Nanobody edits against the BRCT domain of DNA ligase 1

The target is the BRCT domain of DNA ligase 1 from Opitutus terrae.

Target sequence: NSGSALAGKTFVLTGTLPTLTRDEATAQIEAAGGKVSSGVSKKTSYVLAGEEAGSKLEKARALAVPVIDEAEFLRLLSGG

Starting nanobody, numbered sequentially along the chain: EVQLVESGGGLVQPGGSLTLSCAASGFTSSNAVMAWYRQAPGKKRELVAYILNEHIIGYMKSVKGRFTISRDNAKNSVYLQMNSLRAEDTAVYYCAAMLGPDYPTYWGQGTLVTVSS

Every structure and effect described here is a computed prediction, not a measurement.

The first variant, Tyr103→Glu in the binder's CDR3, is predicted to bind about as well as the starting design. Both side chains only graze target Arg75, so the new negative charge finds no salt bridge. Binder Leu52 gains contact with target Ser2, and binder Ile56 with target Leu77, to no net benefit. The start remains the incumbent, the design on which the next edit is made.

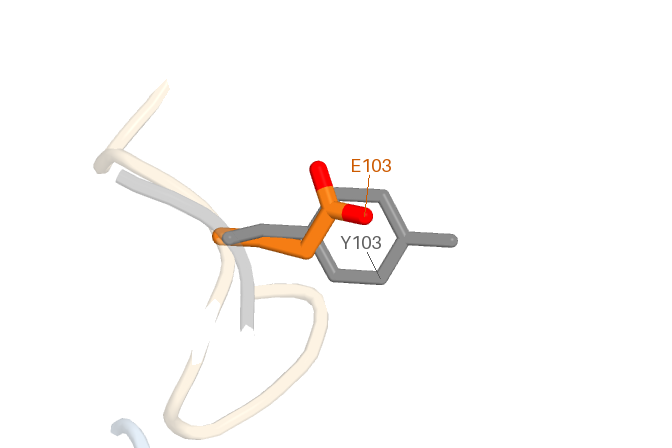
Tyr103→Glu, with the old side chain gray and the new one orange; target residues, blue in other close-ups, are too distant to appear. These views use one predicted model apiece and draw its polar contacts as dashes; only those that persist from model to model count as bonds in the text.

Leu99→Glu, also in CDR3, is expected neither to help nor to hurt, and is not kept. Leucine and glutamate alike brush target Ser78 and Gly79. Binder Asn31 gains packing and a backbone hydrogen bond with target Gly79, but the outcome does not reflect this.

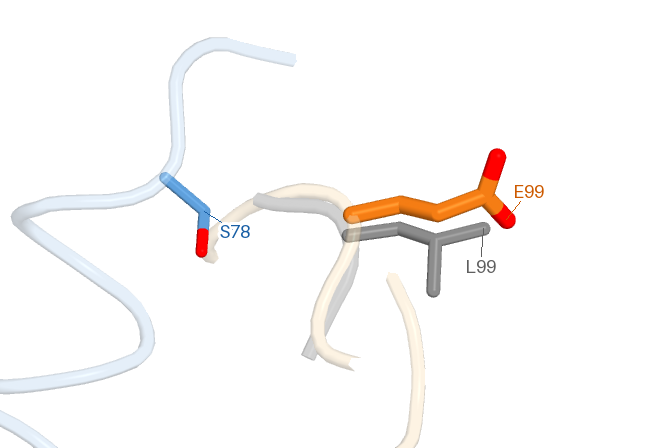
Leu99→Glu beside target Ser78.

Asn31→Asp in CDR1 is disfavored by the calculation. The asparagine makes only glancing contact with target Gly79, and the aspartate variant cannot be placed reliably. The side chains are similar in shape, so the added charge may be responsible, though no contact shows how.

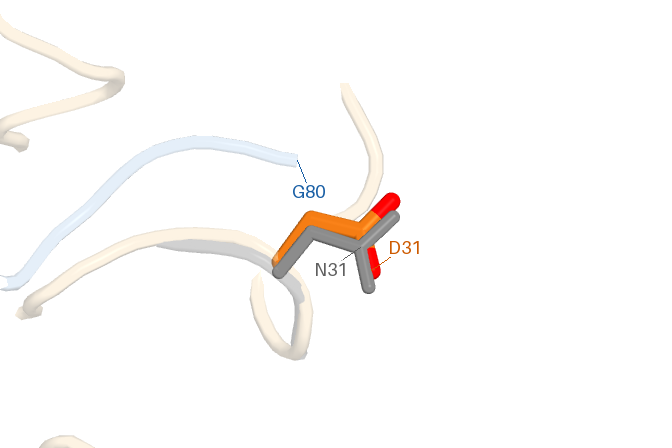
Asn31→Asp near target Gly80, with the variant laid onto the earlier design's pose.

Tyr50→Leu in CDR2 is predicted to bind far worse. The tyrosine lies against target Thr19 and Leu74 and hydrogen-bonds to target Gln28, whereas the leucine variant has no dependable pose. Leucine stays hydrophobic but lacks both the flat ring and the hydroxyl, which probably suit this partly polar patch.

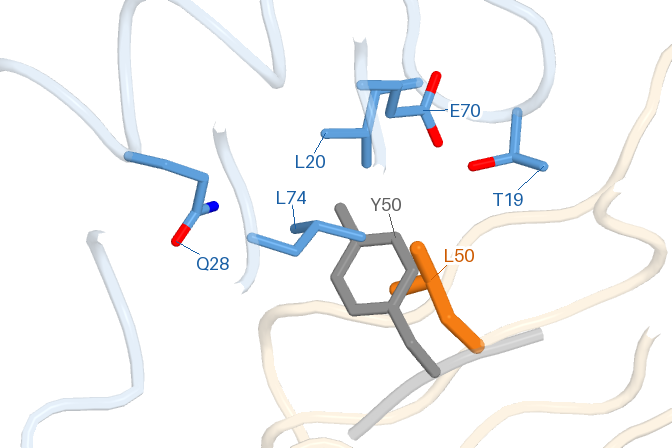
Tyr50→Leu among target Thr19, Leu20, Gln28, Glu70 and Leu74.

Ile56→Thr in CDR2 is expected to help, and this variant becomes the incumbent. Isoleucine rests on target Gln28, while the smaller, more polar threonine only skims target Leu74 in a shifted pose. Binder Val33 trades target Ser78 for Ala71, and binder Tyr37 gains packing and a hydrogen bond with target Asp69. Binder Leu47 leaves target Thr19, and binder Tyr50 loses its hydrogen bond to target Gln28. The benefit may come from this reseating more than from threonine's own contact.

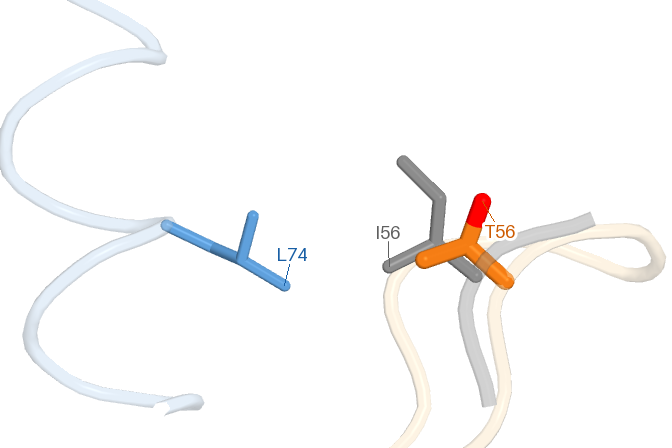
Ile56→Thr near target Leu74, with the old binder laid onto the new pose.

Tyr103→Glu, now alongside Thr56, leaves predicted binding about level and is not adopted. Either residue makes a backbone hydrogen bond to target Arg75. The pose moves again: binder Val33 returns from target Ala71 to Ser78, binder Leu47 meets target Thr19 and Glu70, and binder Tyr37 releases target Asp69. The two arrangements appear to be of similar worth.

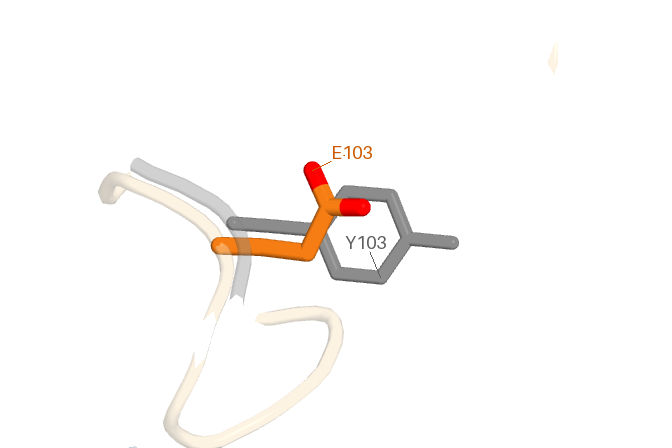
Tyr103→Glu, with the old binder laid onto the new pose and no target residue near enough to draw.

Thr105→Gln in CDR3 is predicted to destabilize the complex. A faint contact with target Arg75 gives way to a faint one with target Ala71, and binder Met98 loses its packing against target Glu72. The longer side chain may unsettle the loop without adding a firm contact of its own.

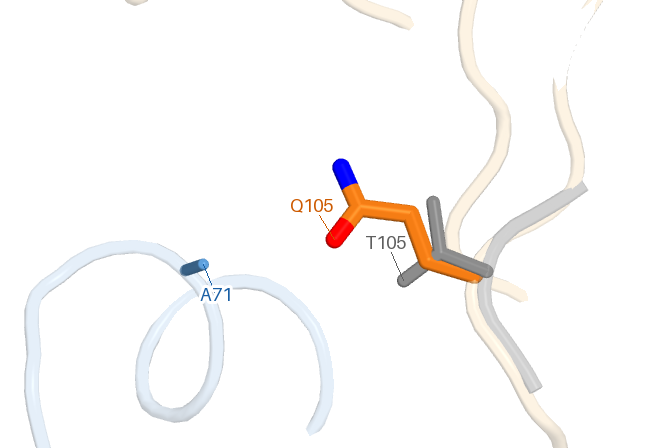
Thr105→Gln near target Ala71, with the old binder laid onto the new pose.

Leu99→Trp is expected to hurt. Leucine skims target Ser78, and the much larger tryptophan manages only light contact with target Arg75, Ser78 and Gly79, while binder Val33 loses target Ala71. Since glutamate is tolerated here in the starting design, bulk is a likelier problem than the loss of leucine.

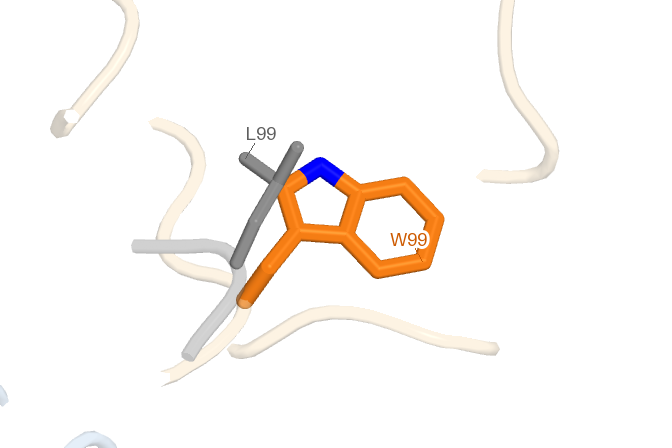
Leu99→Trp, with no target residue within drawing range.

Val33→Tyr in CDR1 is strongly disfavored by the calculation. In the incumbent, valine sits against target Ala71 and Leu74; with tyrosine, the binder's placement becomes uncertain. A large aromatic ring probably cannot fit where a compact side chain meets the target helix so closely.

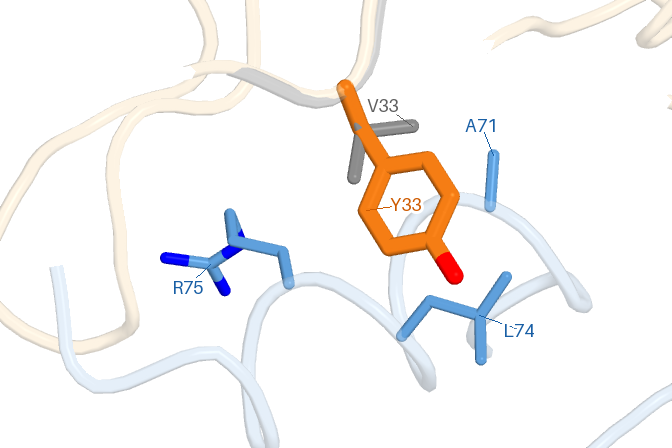
Val33→Tyr by target Ala71, Leu74 and Arg75, with the variant laid onto the earlier design's pose.

Met34→Arg in CDR1 is predicted to bind better, and joins Thr56 in the incumbent. Neither residue has a steady contact with the target. The pose shifts so that binder Asn31 gains packing and a backbone hydrogen bond with target Gly79, binder Val33 moves from target Ala71 to Ser78, and binder Tyr37 leaves target Asp69. Similar changes accompany earlier neutral variants, so the contacts do not explain the gain, which is presumably indirect.

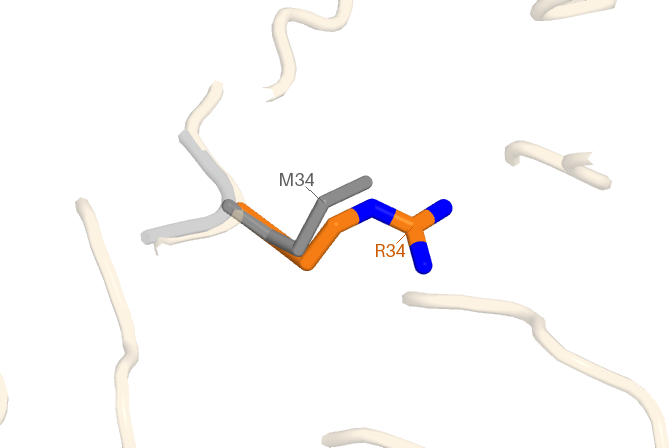
Met34→Arg, with the old binder laid onto the new pose and no target residue close enough to show.

Met98→Pro in CDR3 is predicted to stabilize the complex, and is carried forward with Arg34 and Thr56. Proline keeps methionine's packing against target Leu74 and Arg75 and its backbone hydrogen bond to target Ser78. Binder Val33 adds contact with target Leu77 and a backbone hydrogen bond to Ser78, and binder Leu47 reaches target Leu74. In exchange, binder Asn31 stops packing against target Gly79, and binder Gly100 loses its backbone bond to target Ser78. Proline's compact ring restricts the backbone and may hold the loop in a shape that seats the binder more snugly.

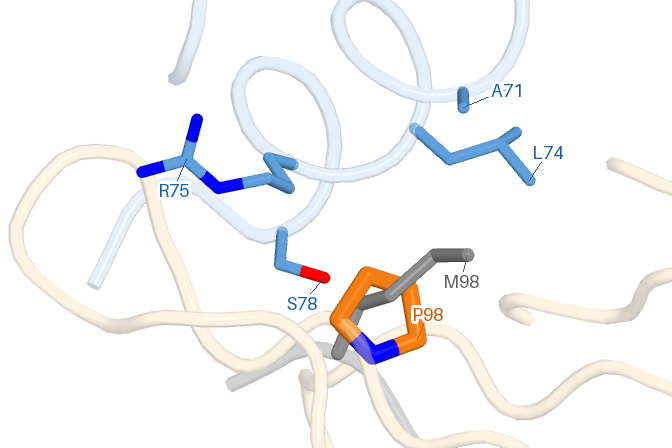
Met98→Pro against target Ala71, Leu74, Arg75 and Ser78.

Ile57→Ser in CDR2 is expected to hurt badly. Isoleucine makes a backbone hydrogen bond to target Gln28, which serine hardly reaches. Although the bond uses the main chain, the branched, hydrophobic side chain may be what keeps that stretch in position.

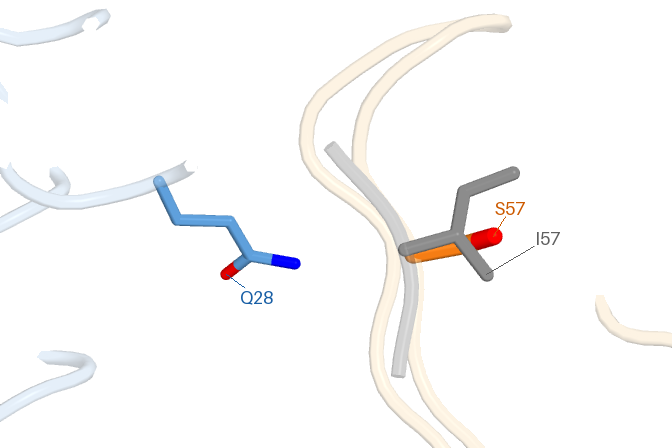
Ile57→Ser beside target Gln28.

With Val33→Thr, the nanobody is predicted to bind far worse. Valine now nestles against target Leu74, Leu77 and Ser78 and makes a backbone hydrogen bond to Ser78. Threonine hydrogen-bonds to that serine but loses the packing. Because the two are nearly the same size, the likely cost is putting a hydroxyl in place of a methyl beside the target's leucines.

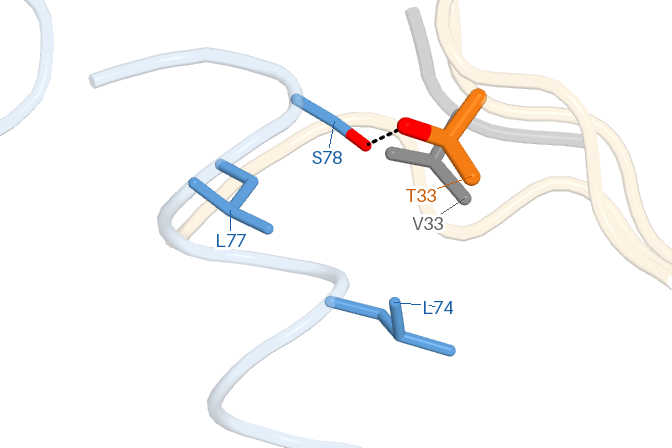
Val33→Thr against target Leu74, Leu77 and Ser78.

Val33→Leu is predicted to destabilize the complex greatly. Leucine retains the packing against target Leu74, Leu77 and Ser78 as well as the backbone hydrogen bond, so the contacts do not account for the loss. Read with the tyrosine and threonine variants, it suggests a site sensitive to size and shape as well as polarity.

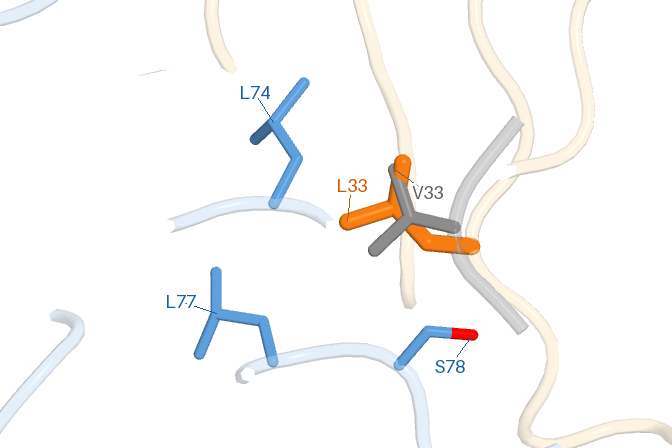
Val33→Leu against target Leu74, Leu77 and Ser78.

Pro98→Ile is heavily disfavored by the calculation. Isoleucine keeps target Arg75 and picks up Ala71, but gives up Leu74 and the backbone hydrogen bond to Ser78. Binder Val33 loses those same interactions, and binder Leu47 parts from target Glu70. Both methionine and proline support the Leu74 and Ser78 contacts, so isoleucine's branching next to the backbone may be what fits poorly.

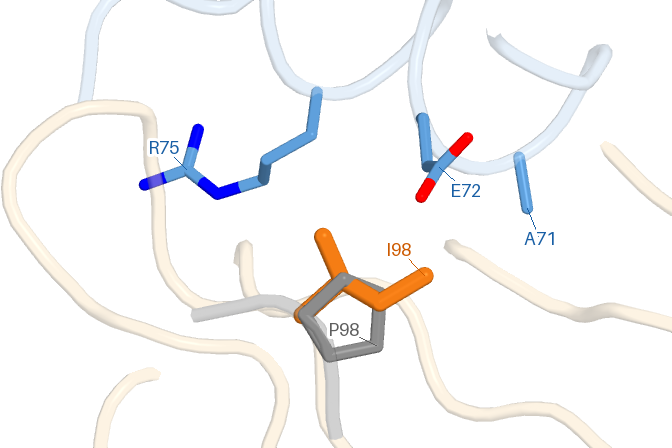
Pro98→Ile by target Ala71, Glu72 and Arg75, with the old binder laid onto the new pose.

Tyr103→Asp makes little difference to predicted binding, and the incumbent stands. The backbone hydrogen bond to target Arg75 persists, and no salt bridge appears. As with glutamate, the side chain seems to contribute little.

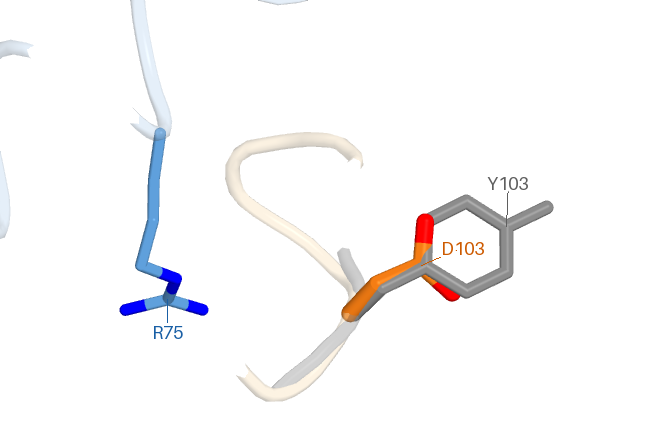
Tyr103→Asp beside target Arg75.

Tyr50→Ile is expected to hurt severely. In the incumbent, tyrosine presses against target Leu20 and Leu74 and hydrogen-bonds to target Gln28; the isoleucine variant yields no trustworthy pose. As with leucine, an aliphatic side chain appears insufficient, though neither variant separates the role of the ring from that of the hydroxyl.

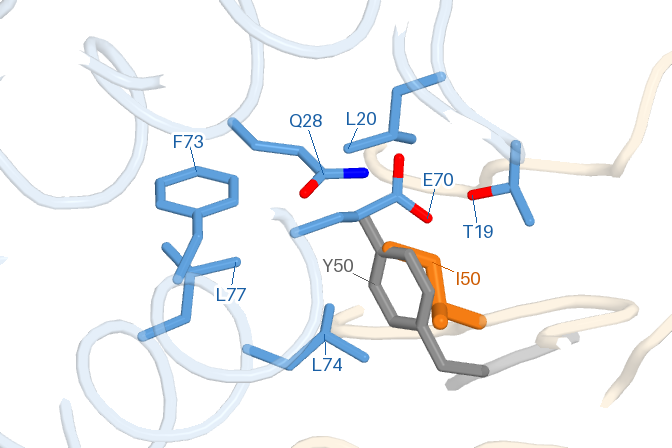
Tyr50→Ile among target Thr19, Leu20, Gln28, Glu70, Phe73, Leu74 and Leu77.

The best design overall carries Met34→Arg + Ile56→Thr + Met98→Pro. It is predicted to bind far better than the start, with moderate confidence in its modelled interface.

Final sequence: EVQLVESGGGLVQPGGSLTLSCAASGFTSSNAVRAWYRQAPGKKRELVAYILNEHTIGYMKSVKGRFTISRDNAKNSVYLQMNSLRAEDTAVYYCAAPLGPDYPTYWGQGTLVTVSS

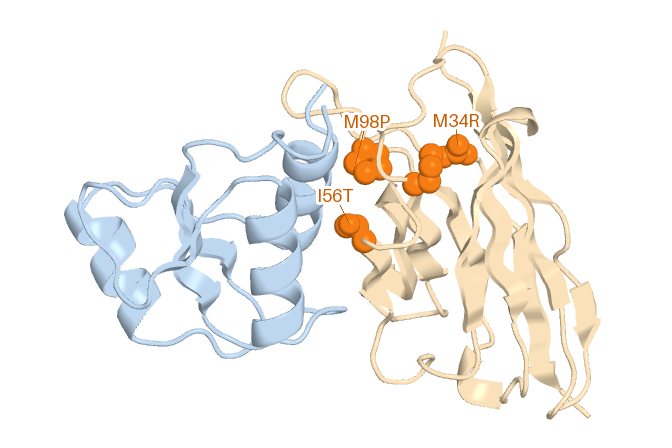
The whole final complex, with the target pale blue, the binder pale orange and the side chains that differ from the start as orange spheres.

The predictions favor a binder that covers the target helix around Leu74 with closely fitting nonpolar groups and hydrogen-bonds through the backbone to target Arg75 and Ser78. On the binder, that means a small hydrophobic valine at 33, proline at 98, and tyrosine at 50 to span target Leu20, Leu74 and Gln28. Binder Ile57 is favored over serine, probably for supporting its backbone bond to target Gln28. Binder Thr56, which ends up against that glutamine, and Arg34 are favored too, perhaps through their effect on the pose.

Other modelled contacts are untested by edits. Binder Leu47 lies against target Thr19, Glu70 and Leu74, binder Leu52 meets target Ser2, and binder Lys64 forms a salt bridge with target Glu24. Binder Pro101 makes a backbone bond to target Arg75 and touches target Leu76 and Gly79.

Acidic side chains at binder positions 99 and 103 are tolerated but bring no predicted gain. The calculation disfavors aspartate at 31, tryptophan at 99 and glutamine at 105. Above all, it argues against a larger or polar residue at 33, an aliphatic replacement at 50, serine at 57 and isoleucine at 98.